Substitutions in an antibody against a CATRA-Associated Small Protein domain

A helical surface crowded with acidic side chains sets a binder two tasks at once. It must answer the negative charge, and it must also cover the small greasy patches lying between the charges. The surface here belongs to a CATRA-Associated Small Protein domain-containing protein from Pseudonocardiaceae, and the binder is an antibody variable fragment with a heavy chain (HC) and a light chain (LC). Binding was never measured; every structure, contact and effect described below was computed by a structure prediction model.

The target sequence: MWLDDVFRQDAHQVLAALLGARRSAVEWSTVADAVGDLESALRAGDAARFDSMVARLERMTEPRVDDIDPKEDAPPPPPLRDRMVHLQRQMDVDNLDDRKDLQGKEK

The starting binder, numbered sequentially along each chain: VH: EVQLVQSGAEVKKPGESLKISCKGSGYTFTNSWIGWVRQMPGKGLEWMGVIYPGTGNTRYSPSFQGQVTISADKSISTAYLQWSSLKASDTAMYYCARIPSSLELRLSGKKAAVWGKGTTVTVSS VL: QSVLTQPPSASGTPGQRVTISCSGSSSISFTVRLYWYQQLPGTAPKLFIYRGEYRPSGVPDRFSGSKSGTSASLAISGLRSEDEADYYCAARDISLSGLVFGTGTKVTVL

In silico complex, binder last:
């Protein structure tokens, strides 16, 4: 029980790091697959698999082995970005202060 | 940097109440889990429970559910461990610990995984 | 309830390699949440290994962790007198939804 709540914070921080990252299209495809697996684990209530998928996503935040030409790197594609933002909010249900600040700027 | 400062040693009698404290500094207190750990004399470590001070969400390990109260006052960046009626078997060292994420451990190293120095509680009749 | 079993003691002379085992029941998972702590006499525990094999920066590289199935170990190579301490593993107990500490190992440097 309490460990699952602690792991939600891990997921929240990992998703924040990926949302601010720049990567190649191939790398974002790999990230998208891992995000899908994390979503599936969360829906299934599979805590062990959820924890494993968070660890996999965390490894994708590591600095790459010397990539000399990052010019092709880009932010997450909009569909993936939107999924990660949605998932991050599920991990941070208890952070209502951020929601209050955003309410005045509703789209 | 990240610090957890615990309240001083306590000498109590069975049946008395007690509230010990753990004050955090050098990080955003409301955004980290704080855990409490018991170490009885000459024994190992035992997780008692955790709190997320930003929401007050509290979780207890089964052996400690109903035995202690974990709370926090986020306005003074302080977590608490409390007994309504102490027993001699509560004699132990009590640590608070900031629970870092794995990402924090990779980025900030051992500085993310800070423990208080401990509060000795002695309960004798 | 759940027990992570460690040998009660281990010893070596300076420069030797010492290993400490950690094993648990089927409800224990070493897959991701596997930690090792060092506790020097009279002090709070310090995290030395996380995720079974990673050292946070500031921990000497002579400390290494490994895991296999339901077993985990900590190795101290190049043993030094300052390594004399109690060492605890900690791992996820799926049945209790929490972390459990091992029974502890006292390492003595001869």
């Amino acid at each position: 029980m309490w460990l699952d709540d602690v792991f939600r914070q891990d997921a929240h921080q990992v998703l924040a790091a990926l949302l601010g990252a720049r990567r190649s299209a191939v790398e974002w495809s790999t990230v998208a697959d891992a995000v899908g697996d994390l979503e599936s684990a969360l829906r299934a209530g599979d805590a062990a698999r959820f924890d494993s998928m968070v660890a996999r996503l965390e490894r994708m935040t590591e600095p790459r082995v010397d990539d000399i030409d990052p010019k092709e790197d880009a932010p997450p594609p909009p569909p993936l970005r939107d999924r990660m933002v949605h998932l991050q909010r599920q991990m941070d249900v208890d952070n209502l202060d951020d929601r209050k600040d955003l309410q005045g700027k509703e789209k | 940097e990240v610090q957890l400062v615990q309240s001083g040693a306590e000498v109590k009698k069975p049946g008395e109440s007690l509230k010990i404290s753990c004050k955090g500094s050098g990080y955003t207190f409301t955004n980290s889990w704080i855990g409490w750990v018991r170490q009885m004399p000459g024994k190992g470590l035992e997780w008692m429970g955790v709190i997320y001070p930003g929401t007050g969400n509290t979780r207890y390990s089964p052996s400690f559910q109903g035995q202690v109260t974990i709370s926090a006052d986020k306005s003074i960046s302080t977590a608490y461990l409390q007994w309504s009626s102490l027993k001699a078997s509560d004699t132990a060292m009590y640590y608070c610990a900031r629970i870092p994420s794995s990402l924090e451990l990779r980025l900030s190293g051992k500085k993310a995984a800070v423990w208080g120095k401990g509060t000795t509680v002695t309960v004798s009749s | 309830q759940s027990v992570l079993t460690q040998p009660p003691s281990a010893s070596g002379t300076p420069g030797q390699r010492v290993t400490i085992s950690c094993s648990g029941s089927s409800s224990i998972s070493f897959t991701v949440r596997l930690y090792w702590y060092q506790q020097l006499p009279g002090t709070a525990p310090k995290l030395f290994i996380y995720r079974g094999e990673y050292r946070p920066s500031g921990v000497p590289d002579r400390f290494s962790g490994s895991k296999s199935g339901t077993s985990a170990s900590l190795a101290i190579s190049g043993l030094r007198s300052e390594d004399e301490a109690d060492y605890y593993c900690a791992a996820r107990d799926i049945s209790l939804s929490g972390l459990v500490f091992g029974t502890g190992t006292k390492v003595t440097v001869l």

In the starting model, LC Arg33, LC Arg51, LC Arg92, HC Arg59 and HC Arg106 formed salt bridges with acidic target residues, among them Asp4, Asp5, Asp10, Asp51 and Glu58. HC Trp33 covered the target's Asp5 and Val6, and HC Leu103 rested on its Gln13 and Glu58. This design was the first reference.

Note: HC S102Y/HC E104Y/HC R106Y was expected to weaken the complex with the target, and by a wide margin. In the reference, HC Arg106 paired with the target's Glu58 and hydrogen-bonded to Thr61, HC Glu104 lay against Gln13, and HC Ser102 only grazed Asp10 and Glu58. The triple mutant had no dependable modelled placement, so its contacts cannot be read. Losing the positive charge of HC Arg106 may have contributed, but the three substitutions were not separated. The reference stayed.

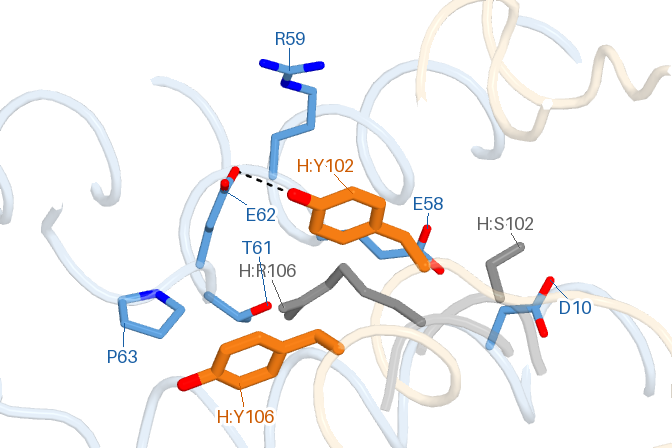
HC S102Y and HC R106Y, with the old side chains in gray, the new ones in orange and target residues Asp10, Glu58, Arg59, Thr61, Glu62 and Pro63 in blue. Each close-up shows one of several predicted models, with close polar atoms joined by dashes; the text goes by what most predictions agree on, which may be fewer bonds.

Introducing HC W33F/HC L107R/LC R92Y gave a predicted improvement in binding. HC Phe33 kept the contacts of Trp33 with the target's Asp5 and Val6 and added Gln9 and Val93. HC Leu107 had made no lasting contact, whereas HC Arg107 bridged to Glu62 and hydrogen-bonded to Thr61. LC Tyr92 gave up salt bridges with Asp4 and Asp51 for a hydrogen bond to Asp4, and still touched Phe7. A new positive charge beside an acidic residue plausibly helped, though the gain belongs to the trio. All three substitutions were carried into the new reference.

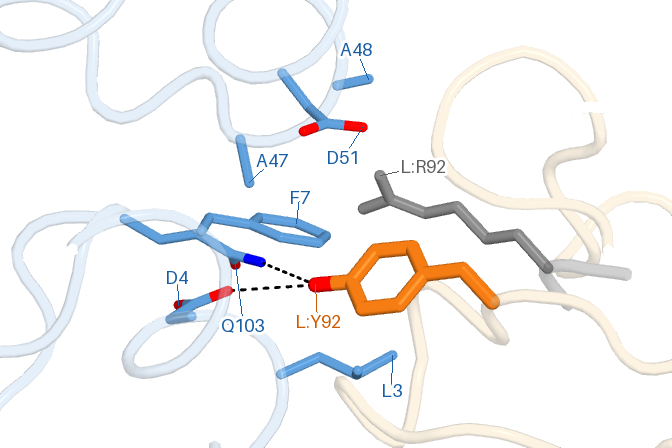
LC R92Y beside target residues Leu3, Asp4, Phe7, Ala47, Ala48, Asp51 and Gln103.

Introduced into this binder, HC F33M was a neutral change for predicted binding. HC Phe33 had touched the target's Asp5, Val6, Gln9 and Val93; Met33 kept only the first two. LC Arg33 meanwhile gained contacts with Val6. Both side chains at HC 33 are nonpolar, which may be why the swap was tolerated. Phe33 stayed in the reference.

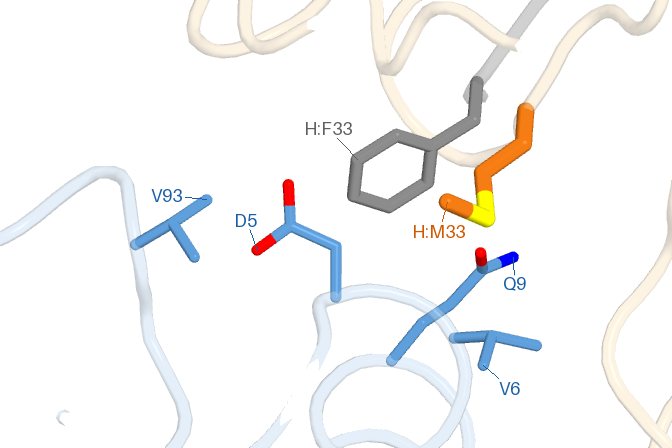
HC F33M beside target residues Asp5, Val6, Gln9 and Val93.

Note on HC T55Y/LC R51N: predicted binding went down. HC Tyr55 kept the contact with the target's Asp94 and added a hydrogen bond to it. LC Arg51 had bridged to Asp51 and Glu58 and rested on Ala55, while LC Asn51 made no lasting contact. The lost positive charge is the likelier culprit, but this mutant alone cannot prove it. Neither substitution was kept.

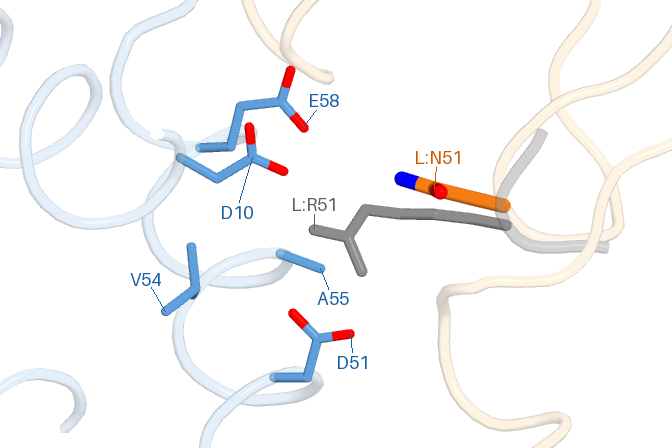
LC R51N beside target residues Asp10, Asp51, Val54, Ala55 and Glu58.

As for LC Y92R, the binder ended up binding about as well as before, by prediction. This restored the starting residue. LC Tyr92 had hydrogen-bonded to the target's Asp4 and covered Phe7; Arg92 bridged to Asp4 and touched both Val6 and Phe7. The two side chains seem to answer the same acidic and greasy neighbors in different ways. Tyr92 remained in the reference.

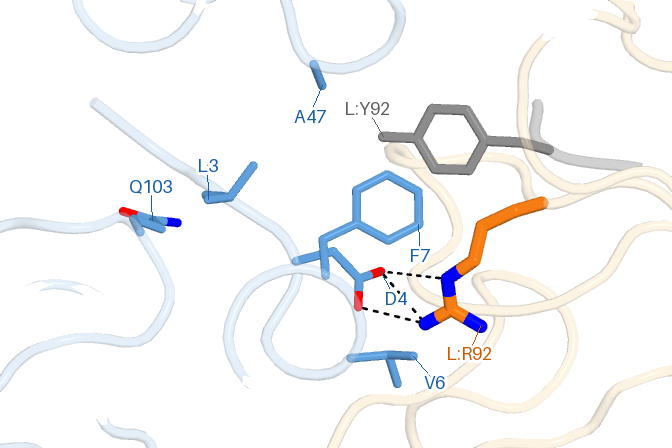
LC Y92R beside target residues Leu3, Asp4, Val6, Phe7, Ala47 and Gln103.

Note: HC S102F/LC G98L was expected to leave the complex with the target unchanged. The backbone of HC residue 102 held its hydrogen bond to the target's Asp10 in both versions. The side chain of Ser102 had hydrogen-bonded to Glu58, and Phe102 merely lay against it. LC Leu98 found Trp2, where Gly98 had touched nothing. New nonpolar contact may have offset the lost hydrogen bond. The reference was not altered.

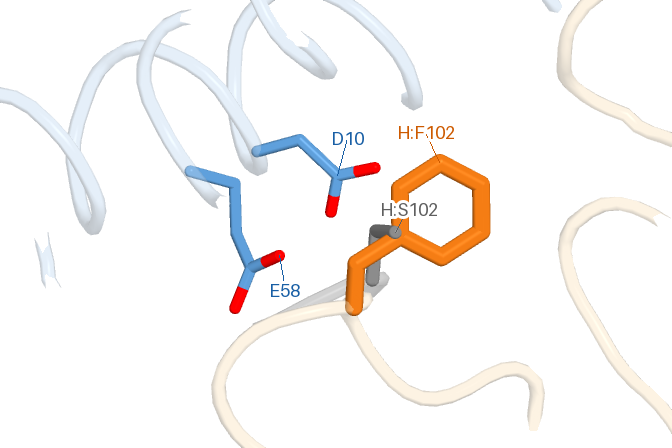
HC S102F beside target residues Asp10 and Glu58.

Introducing HC F33M/LC R51K/LC G98W gave a large predicted decline in binding. HC Met33 kept the target's Asp5, Val6 and Gln9 but not Val93. LC Lys51 held the salt bridge with Glu58 but lost the one with Asp51, along with the contact on Ala55. LC Trp98 gained Asp4. Since HC F33M alone had been neutral, the trouble probably lay in the light-chain substitutions or in the combination. All three were dropped.

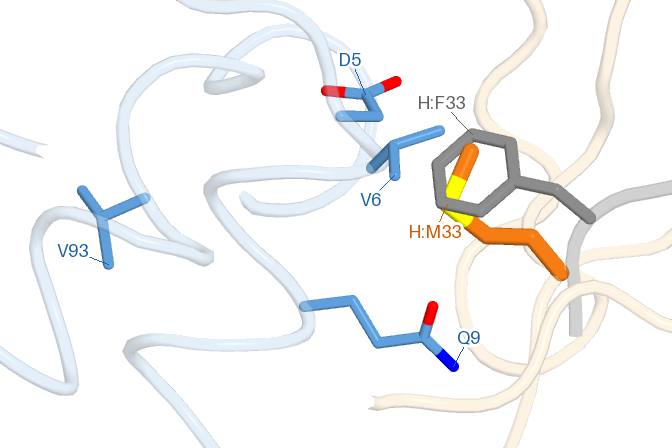
HC F33M beside target residues Asp5, Val6, Gln9 and Val93.

Introduced into this binder, LC V32Y/LC R33L was a severe setback for predicted binding. LC Tyr32 still covered the target's Phe7 and Asp51, though not Ala48. LC Arg33 had bridged to Asp10 and Asp51 and touched Phe7; Leu33 reached only Val6. An uncharged side chain cannot answer two acids, which is a likely part of the loss, although the pair was never split. Val32 and Arg33 stayed.

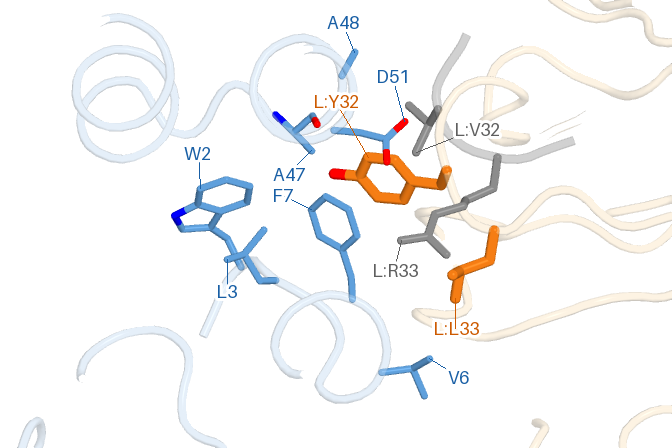
LC V32Y and LC R33L beside target residues Trp2, Leu3, Val6, Phe7, Ala47, Ala48 and Asp51.

Note on HC L103D: predicted binding went down sharply. HC Leu103 had rested on the target's Gln13 and Val14, and with Asp103 the model found no placement it could trust. This was a single substitution, so the effect is its own. The probable reason is that a negative charge replaced a greasy side chain on an already acidic surface. Leu103 stayed.

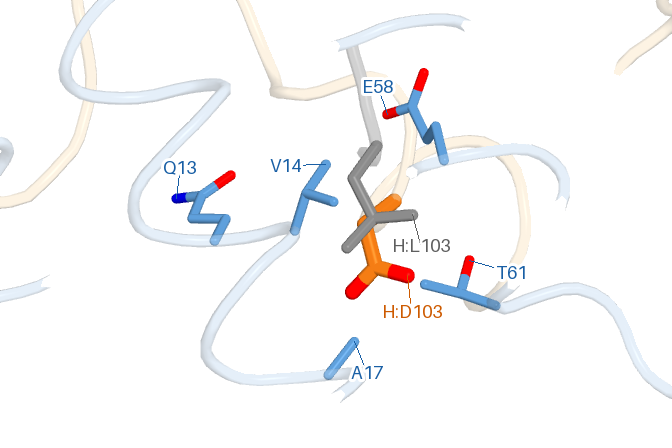
HC L103D beside target residues Gln13, Val14, Ala17, Glu58 and Thr61.

As for HC L103F/LC Y92T/LC G98N, the binder ended up binding worse, by prediction. HC Phe103 touched more of the target than Leu103 had, adding Ala17, Glu58 and Thr61 to Gln13 and Val14. LC Thr92 kept Phe7 but lost the hydrogen bond to Asp4, and LC residue 98 made no lasting contact before or after. The whole binder also shifted on the target, so the loss cannot be pinned to one substitution. The reference stood.

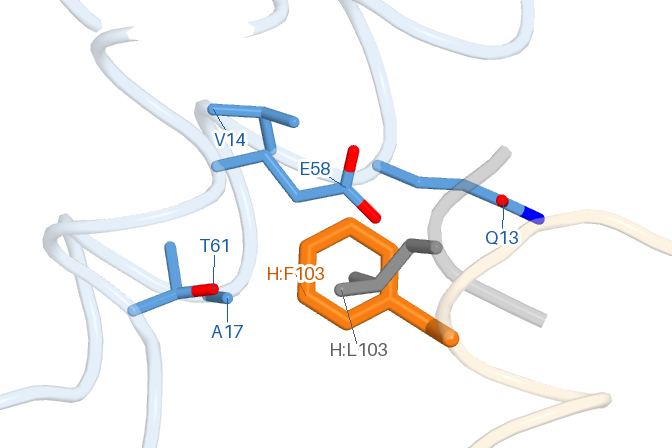
HC L103F beside target residues Gln13, Val14, Ala17, Glu58 and Thr61.

Note: HC F33L/HC Y52W/LC R51N was expected to weaken the complex with the target. HC Leu33 kept only the target's Val6. HC Trp52 gained Asp5 and Gln9 beside Val93 but lost the hydrogen bond to Asp94 that Tyr52 had made. LC Asn51 again lost every lasting contact of Arg51. Less charge pairing and a smaller side chain at HC 33 may both have mattered. None of the three was adopted.

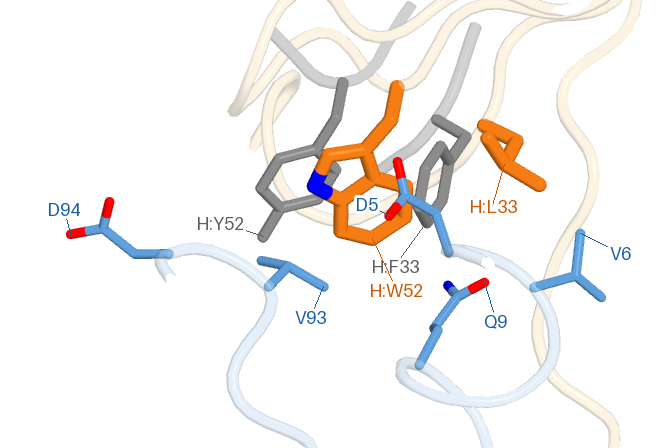
HC F33L and HC Y52W beside target residues Asp5, Val6, Gln9, Val93 and Asp94.

Introducing HC S102T gave a predicted improvement in binding. The backbone hydrogen bond to the target's Asp10 and the side-chain hydrogen bond to Glu58 both survived. Thr102 added a side-chain hydrogen bond to Asp10 and lay against it. Threonine keeps serine's hydroxyl and brings an extra methyl group, which probably accounts for the fuller contact. Thr102 entered the reference.

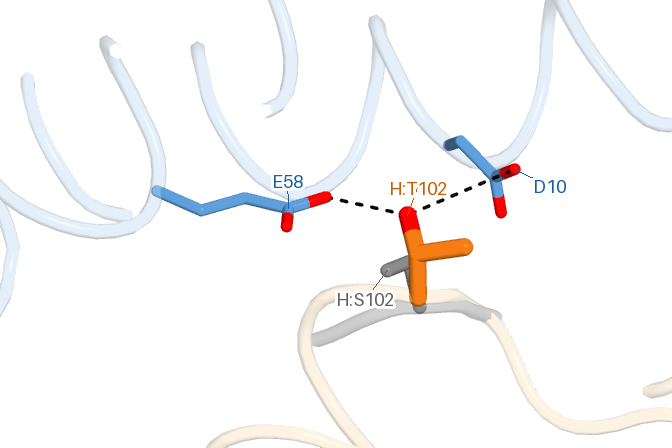
HC S102T beside target residues Asp10 and Glu58.

Introduced into this binder, LC Y92R was a setback for predicted binding this time. LC Tyr92 had hydrogen-bonded to the target's Asp4 and rested on Asp4 and Phe7. Arg92 kept both neighbors, added Val6 and bridged to Asp4. The contacts do not explain the decline, nor why the same substitution had been neutral before HC S102T. Tyr92 stayed.

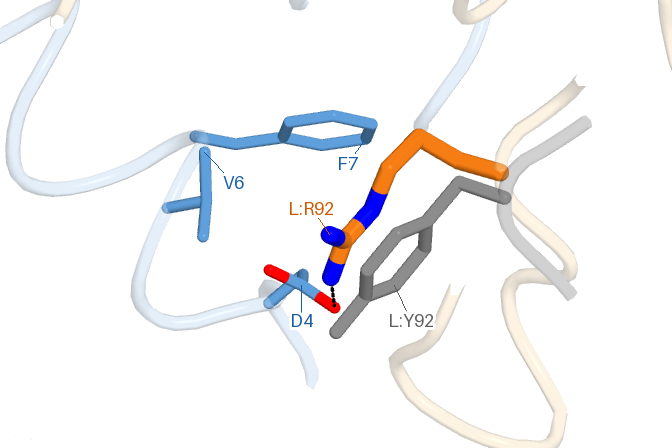
LC Y92R beside target residues Asp4, Val6 and Phe7.

Note on HC T55N/LC F30L: predicted binding went up. HC Thr55 had rested on the target's Asp94; the side chain of Asn55 instead hydrogen-bonded to the backbone of Val93. LC residue 30 made no lasting contact in either form. HC Tyr52 also gained a hydrogen bond to Gln9. Asparagine's polar side chain may suit this spot, but the pair was not separated. Both substitutions joined the reference.

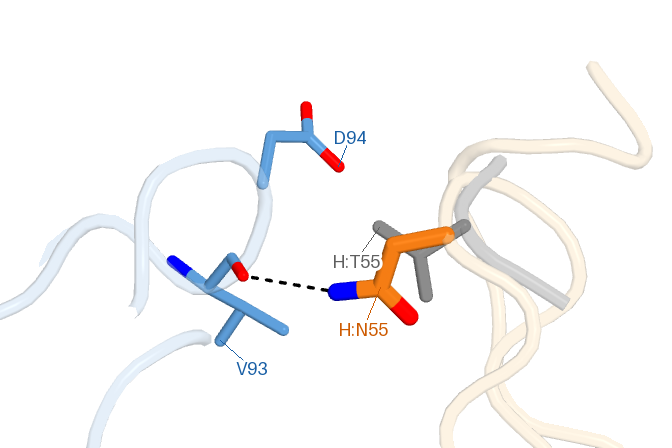
HC T55N beside target residues Val93 and Asp94.

As for HC S101N/LC R51K/LC S97L, the binder ended up binding far worse, by prediction. HC Asn101 touched the target's Asp10 and Gln13 but lost the hydrogen bond that Ser101 had made to Gln13. LC Lys51 kept the salt bridge with Asp51 and lost the one with Glu58. LC residue 97 only brushed Asp4 in both versions. Weaker charge pairing at LC 51 is one plausible cause among three substitutions. The reference was kept.

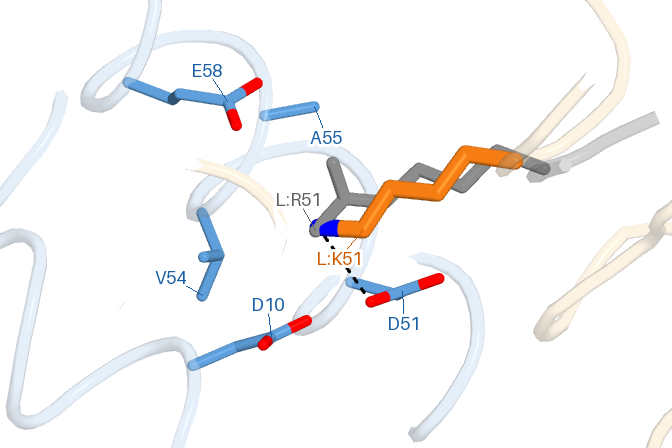
LC R51K beside target residues Asp10, Asp51, Val54, Ala55 and Glu58.

Note: HC T102S was expected to weaken the complex with the target. This reversed the earlier substitution on its own. Ser102 kept the backbone hydrogen bond to the target's Asp10 and the side-chain hydrogen bond to Glu58, but no longer lay against Asp10. The missing methyl group is the likely reason, in keeping with the gain seen when it was added. Thr102 stayed.

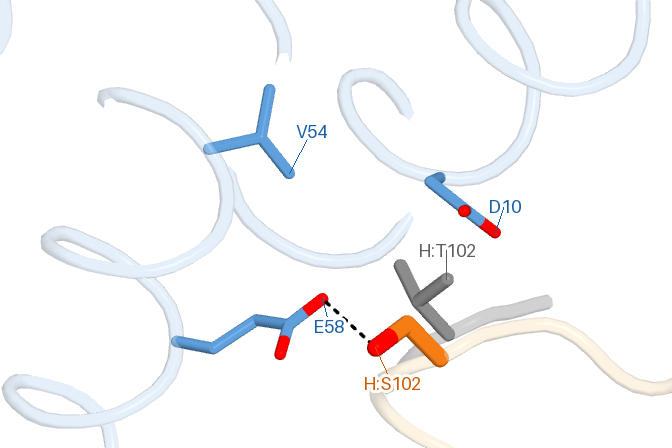
HC T102S beside target residues Asp10, Val54 and Glu58.

The best design overall was therefore the reference carrying HC W33F, HC L107R, LC R92Y, HC S102T, HC T55N and LC F30L, predicted to bind far better than the starting binder: VH: EVQLVQSGAEVKKPGESLKISCKGSGYTFTNSFIGWVRQMPGKGLEWMGVIYPGNGNTRYSPSFQGQVTISADKSISTAYLQWSSLKASDTAMYYCARIPSTLELRRSGKKAAVWGKGTTVTVSS VL: QSVLTQPPSASGTPGQRVTISCSGSSSISLTVRLYWYQQLPGTAPKLFIYRGEYRPSGVPDRFSGSKSGTSASLAISGLRSEDEADYYCAAYDISLSGLVFGTGTKVTVL

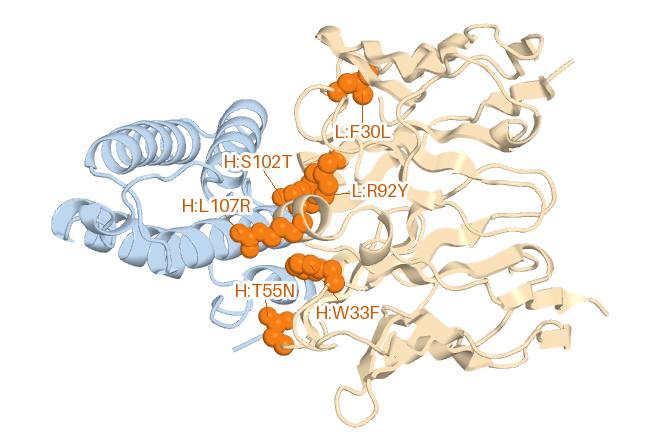
The whole final complex, with the target in pale blue, the binder in pale orange and the side chains that differ from the start as orange spheres.

The predictions favor a binder that meets this target's acids with arginine and its greasy spots with compact nonpolar side chains. At LC 33, arginine faced Asp10 and Asp51, and the mutant that lost it fell far. At LC 51, arginine reached Asp51 and Glu58; every mutant with lysine or asparagine there declined, though always alongside other substitutions. HC Arg106 and HC Arg107 extended the positive charge toward Glu62, with the same caution about combined changes.

The clearest lessons come from single substitutions. HC 102 favored threonine over serine in both directions, and HC 103 wanted a nonpolar leucine, not an acid. HC 33 accepted phenylalanine or methionine about equally. LC 92 accepted tyrosine or arginine at first, then favored tyrosine. Asparagine at HC 55 looked promising but was tested only with LC F30L. The changes to avoid are new negative charge at the center of the interface and the loss of an arginine that faces an acid. More contact is no guarantee either: the mutant with HC Phe103 touched more of the target at that position and was still predicted to bind worse.